Q: What is the target, and where does the binder sit?

A: It is a DUF1257 domain-containing protein from an unclassified Synechococcus, possibly just one domain of it. The site runs from a helix through a loop to a strand and the tail beyond, mixing hydrophobic side chains with exposed backbone and a few charges. Every structure and binding change discussed here comes from a computational model, and none is measured.

Q: The target sequence is: MSHLSILPTALDDPERLQVVLQEQGYKVTRRTILFTLGSGHIPVEVLASKGSIRFGWRQLPGQQCLDLVTDLGHDAAHPFYQQLLSQIIRRYALHQAMTSIPGLQDQGYTVEAPQDFAVSR

The starting design, a 66-residue minibinder, is: MSSRSAFENLPLTVRRRGRGSVTRADFDRFADEAEEFLRSLERILGPEEGRELFQHLTRAFERALQ

How do they fit together?

A: The binder's opening loop lies against target R90, L94 and F117. Its strand pairs with the target's strand around T110 and E112, and its two helices cover the target's helix and the loop from I101 to L104. All substitutions are in the binder, and each variant is compared with the running best, initially the starting design.

Q: What happens with N9A in the opening loop and E33H in the first helix?

A: The pair is predicted to be severely damaging. N9 only grazes target F117, and alanine makes no lasting contact. E33 rests on target P102 and hydrogen-bonds to the G103 backbone; histidine lies against I101 and P102 without that bond. The whole binder shifts, and F30 loses target I101. Neither substitution can be blamed individually.

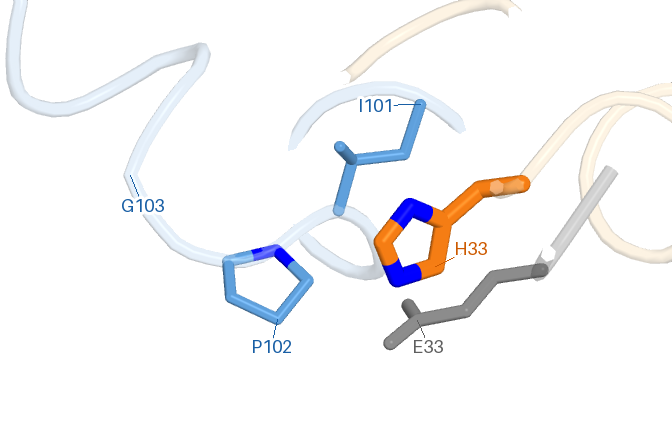
E33H beside target I101, P102 and G103, with the old side chain gray, the new one orange and target residues blue. The close-ups each come from a single predicted structure, whose polar contacts are dashed; the discussion ignores those that don't recur across predictions.

Q: And E33R by itself?

A: It is predicted to be neutral, so the starting design stays. Arginine still leans on target P102 but gives up the bond to G103. This suggests that neither that bond nor the negative charge is essential, and that a long, flexible side chain can cover the proline with either charge at its tip.

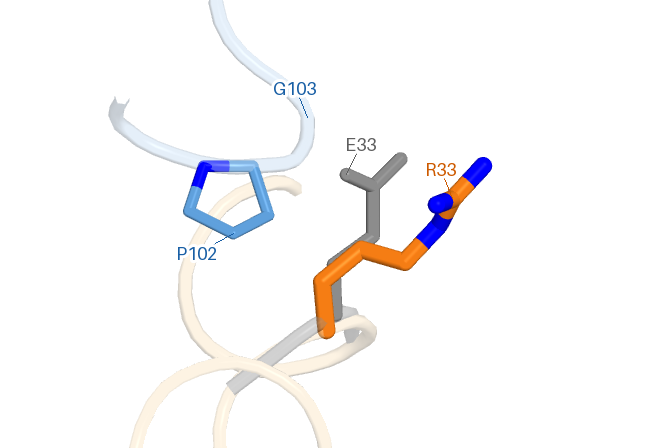
E33R with target P102 and G103.

Q: How about R15F in the strand, with R43H in the first helix?

A: The calculation strongly disfavors them, and no reliable binding arrangement emerges. In the running best, R15 pairs its backbone with target T110 and forms a salt bridge with E112, while R43 just brushes target A10. Phenylalanine cannot make a salt bridge, a plausible cost, though the histidine may contribute too.

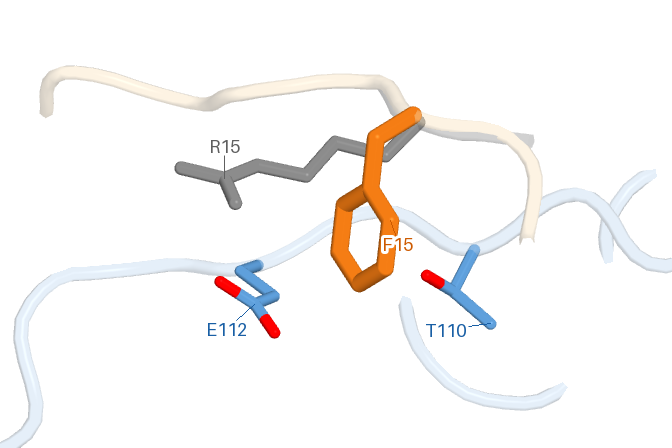
R15F with target T110 and E112.

Q: What do F7Y and R17P in the loops do alongside I44A in the first helix?

A: They are predicted to impair binding greatly, leaving the binder's placement uncertain. Beforehand, F7 lies on target R90, R17 makes a backbone hydrogen bond with target G108, and I44 covers target Y92 and A93. Proline could disrupt the backbone pairing and alanine would shrink a hydrophobic contact, but these effects cannot be separated.

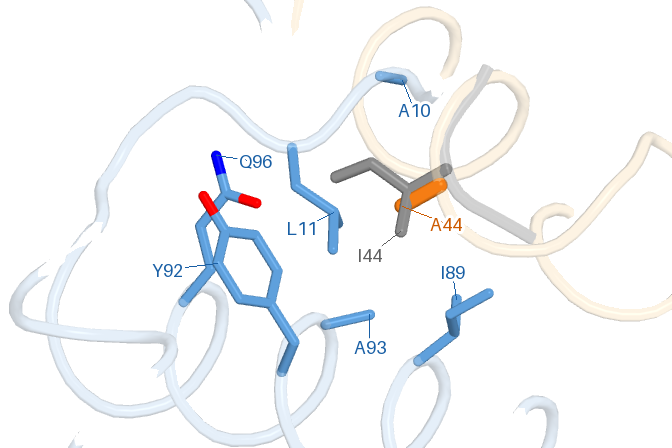
I44A with target residues including L11, Y92 and A93.

Q: What about L10K and L12F, just before the strand?

A: This variant is predicted to be highly deleterious, and the model cannot dock it convincingly. L10 normally nestles against target L94 and F117, and L12 against V111. Lysine brings charge to a greasy patch and phenylalanine adds bulk, so either could spoil the fit.

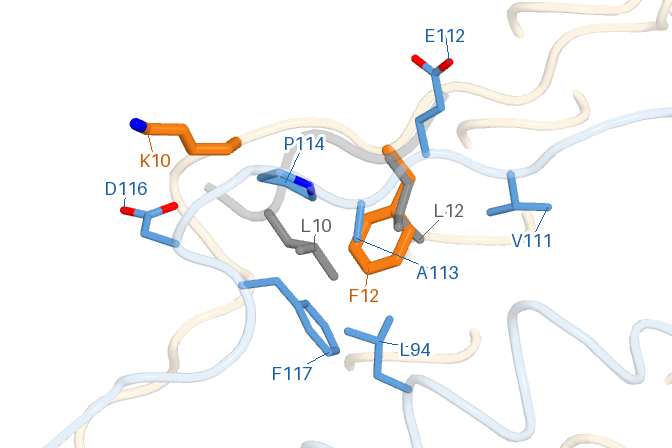
L10K and L12F with target residues including L94, V111 and F117.

Q: Suppose the strand takes T13K and the first helix F30I?

A: Binding is predicted to be impaired. Position 13 keeps its hydrogen bond to target E112, which uses only backbone atoms. The smaller isoleucine at 30 touches target L104 instead of I101, and binder E33 comes off target P102. Poorer coverage of that loop may explain the result, although lysine is also less suited to strands than threonine.

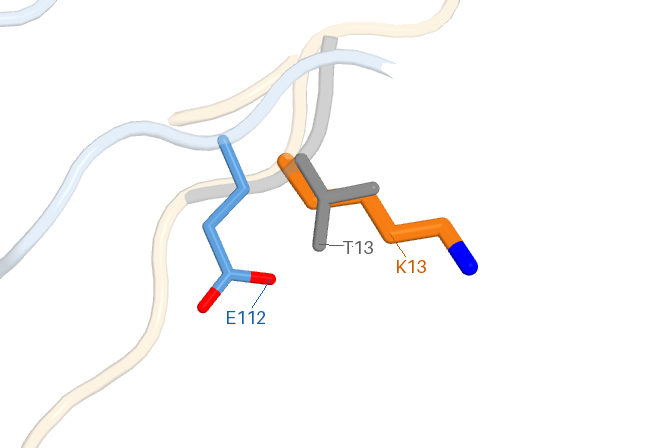
T13K with target E112.

Q: How does R15T fare with D26R and E33S in the first helix?

A: The combination is disfavored by the calculation. Threonine keeps the backbone pairing with target T110 and adds a hydrogen bond to it, but the E112 salt bridge goes. R26 still lies on target Y109 while moving its hydrogen bond from Y109 to Q107. S33 retains target P102 without bonding to G103. The new polar contacts apparently fail to make up for the old.

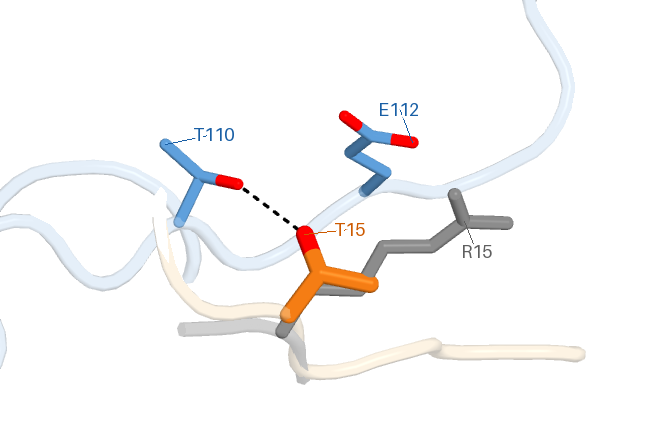
R15T with target T110 and E112.

Q: What does A34S do in the first helix?

A: It is predicted to be beneficial and becomes the running best. Neither alanine nor serine has a persistent contact with the target. Elsewhere, binder I44 gains a contact with target L11, so the helix may settle a little differently, but the contacts give no direct explanation.

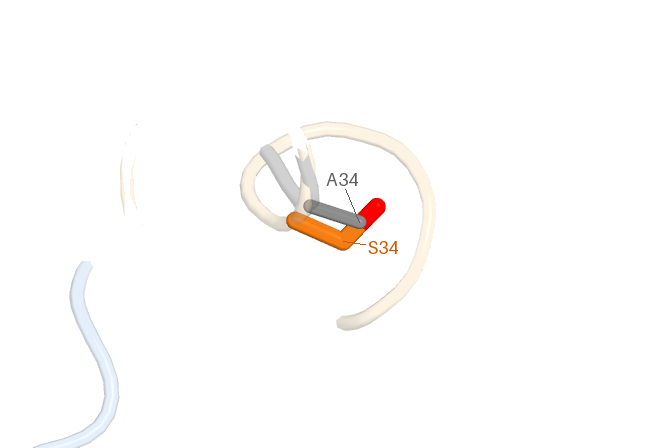
A34S, with no target residue close enough to be drawn.

Q: What follows from F7W and P11E in the opening loop, plus F61W in the second helix?

A: These are predicted to improve binding, and all are carried forward. Where F7 reaches only target R90, tryptophan also spans L94 and F117. W61 keeps target L104 and exchanges I101 for Y109. E11 only skims the target around P114, where proline sat snugly, and binder F37 loses target P102. The broader rings plausibly cover more hydrophobic surface, though no substitution is tested alone.

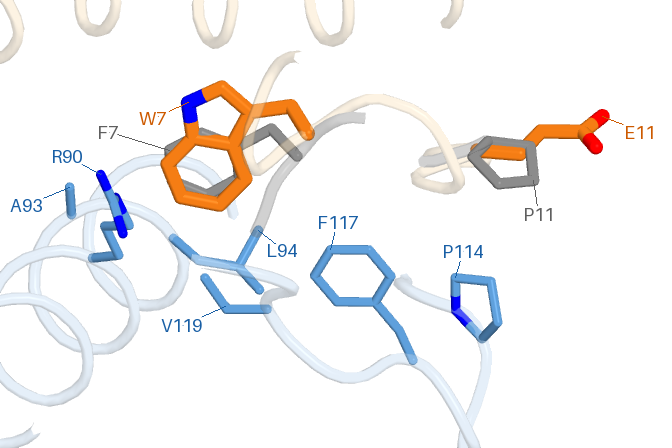
F7W and P11E with target residues including R90, L94, P114 and F117.

Q: And L10V on its own?

A: It is predicted to be deleterious. Leucine touches both target L94 and F117, whereas valine holds only F117. Being a carbon shorter and branched nearer the backbone, valine probably lacks the reach to fill this hydrophobic space.

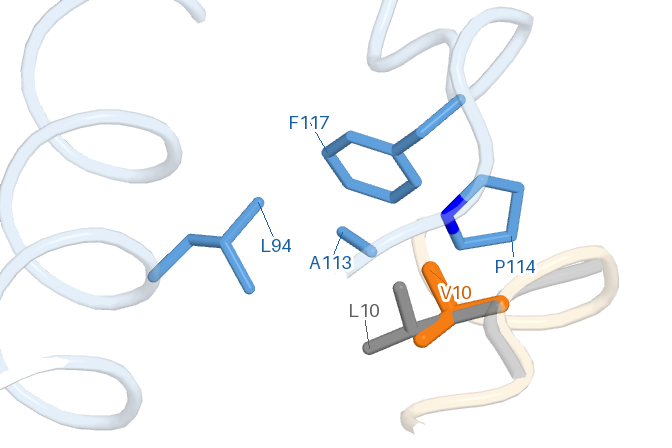
L10V with target L94, A113, P114 and F117.

Q: What about F37L in the first helix and L65A at the end of the second?

A: The calculation favors the pair, making this the running best. L37 keeps target Q96 and A97 but leaves S100 and I101, and binder L41 now reaches A97. Binder D26 and L45 lose target L104 and I89, respectively. Position 65 stays clear of the target. A smaller residue at 37 may let the helices settle together, but the contacts do not clearly explain the gain.

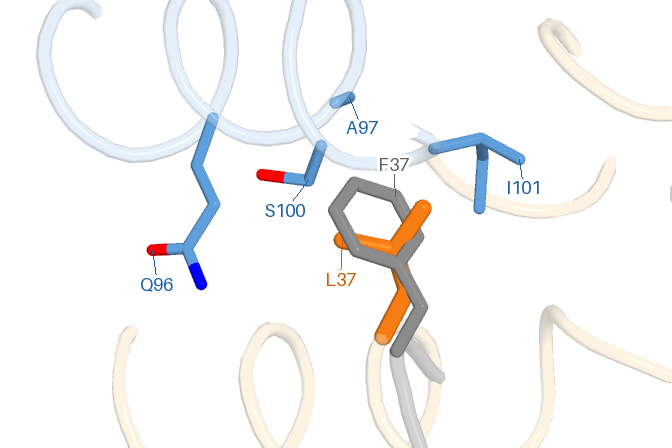
F37L with target Q96, A97, S100 and I101.

Q: How do L10I, F30V and L37R perform together?

A: They are predicted to be very damaging. Isoleucine at 10 loses target L94, as valine did. V30 swaps target I101 for L104, and R37 leaves Q96 and A97 for I101. Binder W7 also loses L94, while L12 moves onto it from target V111. Widespread disturbance of the hydrophobic packing is a likely cause.

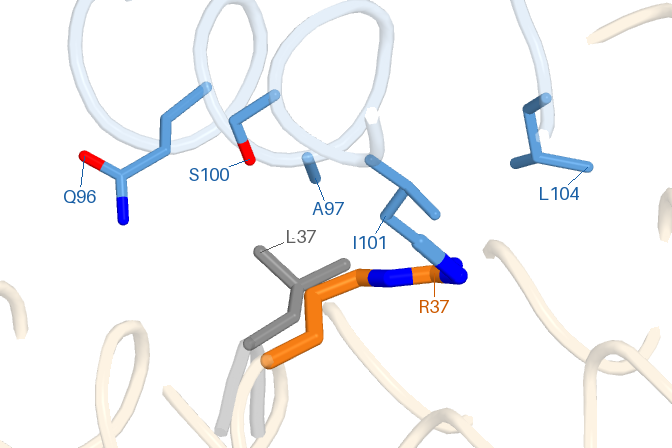
L37R with target residues including Q96, A97 and I101.

Q: And N9G in the opening loop with D28E in the first helix?

A: This pair is predicted to be advantageous, and both join the running best. Position 9 still only grazes target F117, and 28 makes no lasting contact. Elsewhere, binder R16 gains a hydrogen bond to the backbone of target Q107, and F30 and E33 settle on target P102, while F30 releases I101 and L37 releases A97. The benefit seems indirect, perhaps from glycine's flexibility or glutamate's greater helix preference.

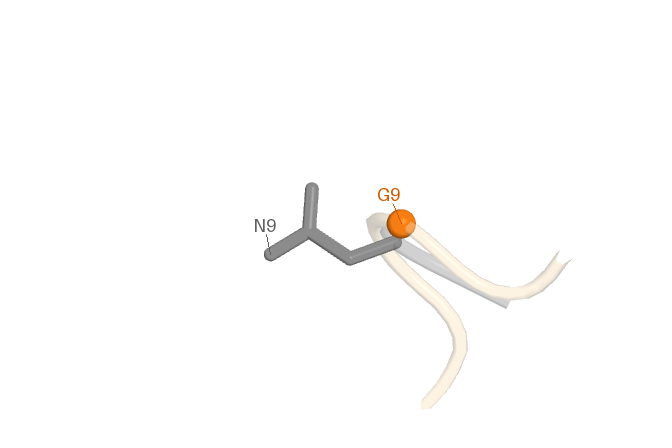
N9G, with no target residue near enough to be shown.

Q: What is the effect of R4I near the N-terminus, D26R, and E49S in the second helix?

A: They are predicted to impair binding severely. Position 4 hardly meets target R121 either way. R26 again trades its Y109 hydrogen bond for one to Q107, and it leaves target L104. Serine at 49 loses both the packing and the salt bridge with target R90. Binder F30 and E33 also slip off target P102, so several losses probably add up.

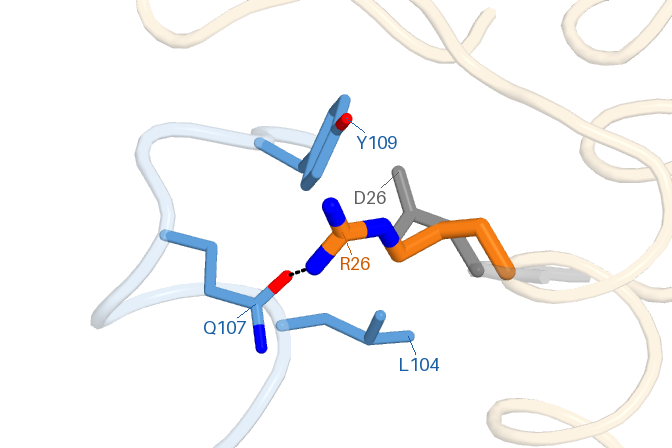
D26R with target L104, Q107 and Y109.

Q: What about L57M alone, in the second helix?

A: It is disfavored by the calculation. Methionine touches target A97 and V111, just as leucine does. However, binder R16 loses its bond to target Q107, and F30 and E33 leave P102, as F30 returns to I101 and L37 to A97. Leucine's compact, branched shape may support the surrounding fit better than a flexible chain.

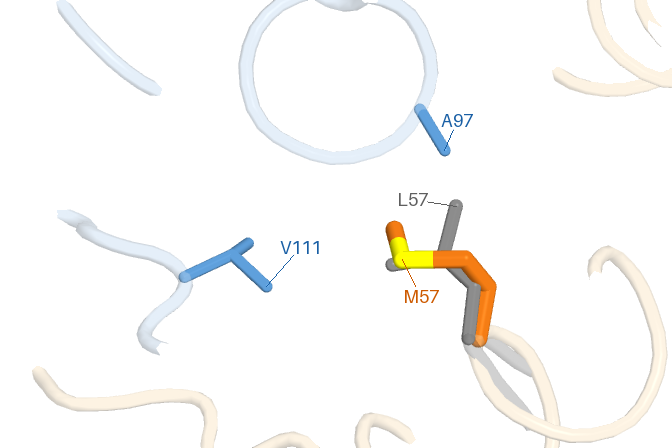
L57M with target A97 and V111.

Q: How do D26N and E49K turn out?

A: They are predicted to be damaging. Asparagine preserves the contacts with target L104 and Y109, including the hydrogen bond. Lysine loses target R90 and replaces an attractive charge with a repulsive one. That makes E49K the likelier cause, though it is not isolated, and binder F30 and E33 lose target P102 here too.

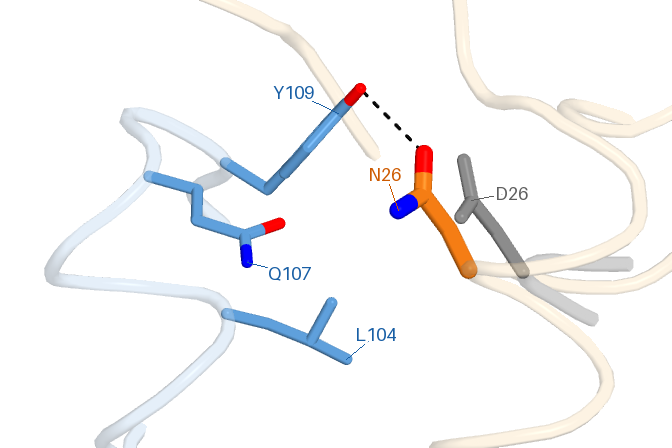
D26N with target L104, Q107 and Y109.

Q: And G9K with T13S?

A: They are predicted to be tolerated, with no clear gain, so the running best stands. Lysine skims target F117 as glycine does, and serine maintains the backbone bond to target E112. Neither side chain appears to do much at the interface, and glycine's flexibility seems dispensable.

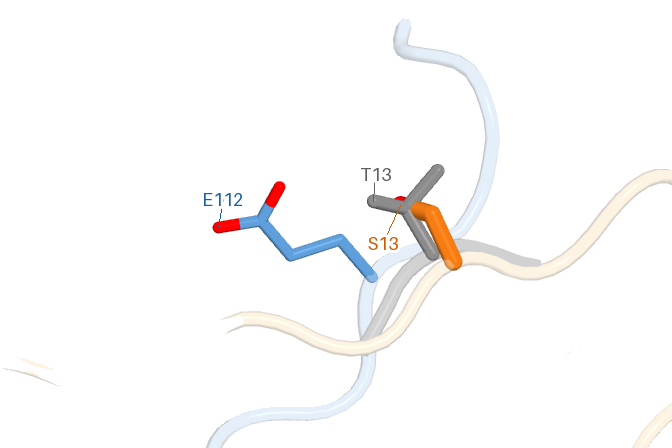
T13S with target E112.

Q: What about E33F and L41I, both in the first helix?

A: The prediction is strongly deleterious. F33 keeps target P102 but loses G103, and I41 keeps target A97 but loses A93. Binder R29, F30 and L37 also lose contacts along the target's loop. A rigid ring at 33, or a branch close to the backbone at 41, may keep the helix from seating properly.

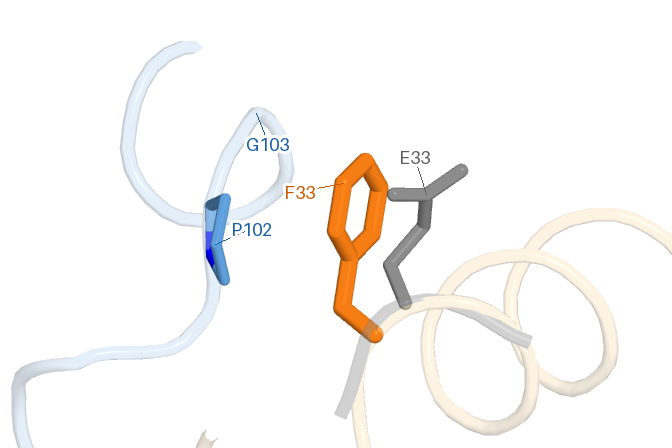
E33F with target P102 and G103.

Q: What happens with R15K and L57P?

A: The calculation heavily disfavors them and finds no dependable complex. Lysine retains the positive charge that R15 offers target E112. Proline, though, replaces the leucine lying on target A97 and V111 and tends to break helices. It is the more probable cause, although the lysine cannot be cleared.

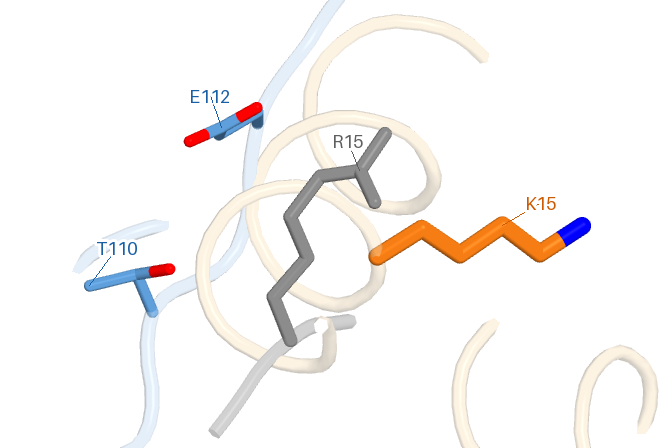
R15K with target T110 and E112, the variant being overlaid on the earlier design's pose.

Q: Which design comes out best overall?

A: The one reached with N9G and D28E, which also carries F7W, P11E, A34S, F37L, F61W and L65A. Its interface is modelled with confidence, and it is predicted to bind far better than the starting design.

Its sequence is: MSSRSAWEGLELTVRRRGRGSVTRADFERFADESEELLRSLERILGPEEGRELFQHLTRAWERAAQ

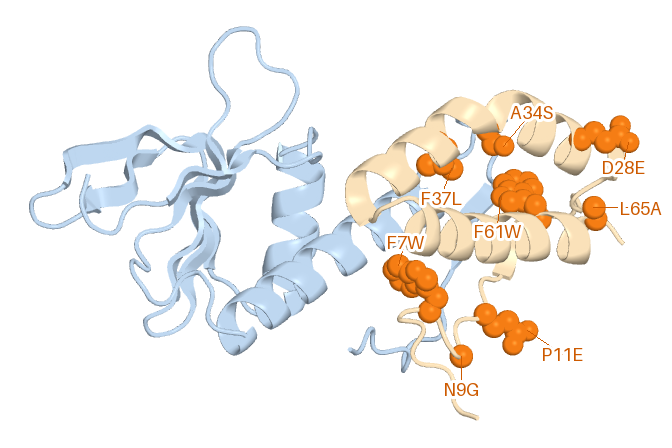
The whole final complex, with the target pale blue, the binder pale orange and side chains that differ from the start as orange spheres.

Q: So what does this target want from a binder?

A: The predictions favor broad hydrophobic coverage. The best design places tryptophan at binder position 7 over target R90, L94 and F117, and at 61 over target I101, L104 and Y109. Leucines at 37, 41, 45, 53 and 57 follow the target's helix into its loop, where binder F30 meets P102. The clearest evidence, from single substitutions, favors leucine over valine at 10, leucine over methionine at 57, and serine over alanine at 34, away from the interface.

The favored designs also keep backbone pairing through binder positions 13, 15 and 17, along with R15 for target E112, E49 for target R90, and D26 hydrogen-bonded to target Y109. Position 33 accepts glutamate or arginine, and 9 and 13 allow some variation.

The predictions argue against proline at 17 or 57, positive charge at 10, 26, 37 or 49, rings at 33, smaller residues at 30, and giving up either salt bridge. Those warnings are less certain, because each rests on substitutions made in combination.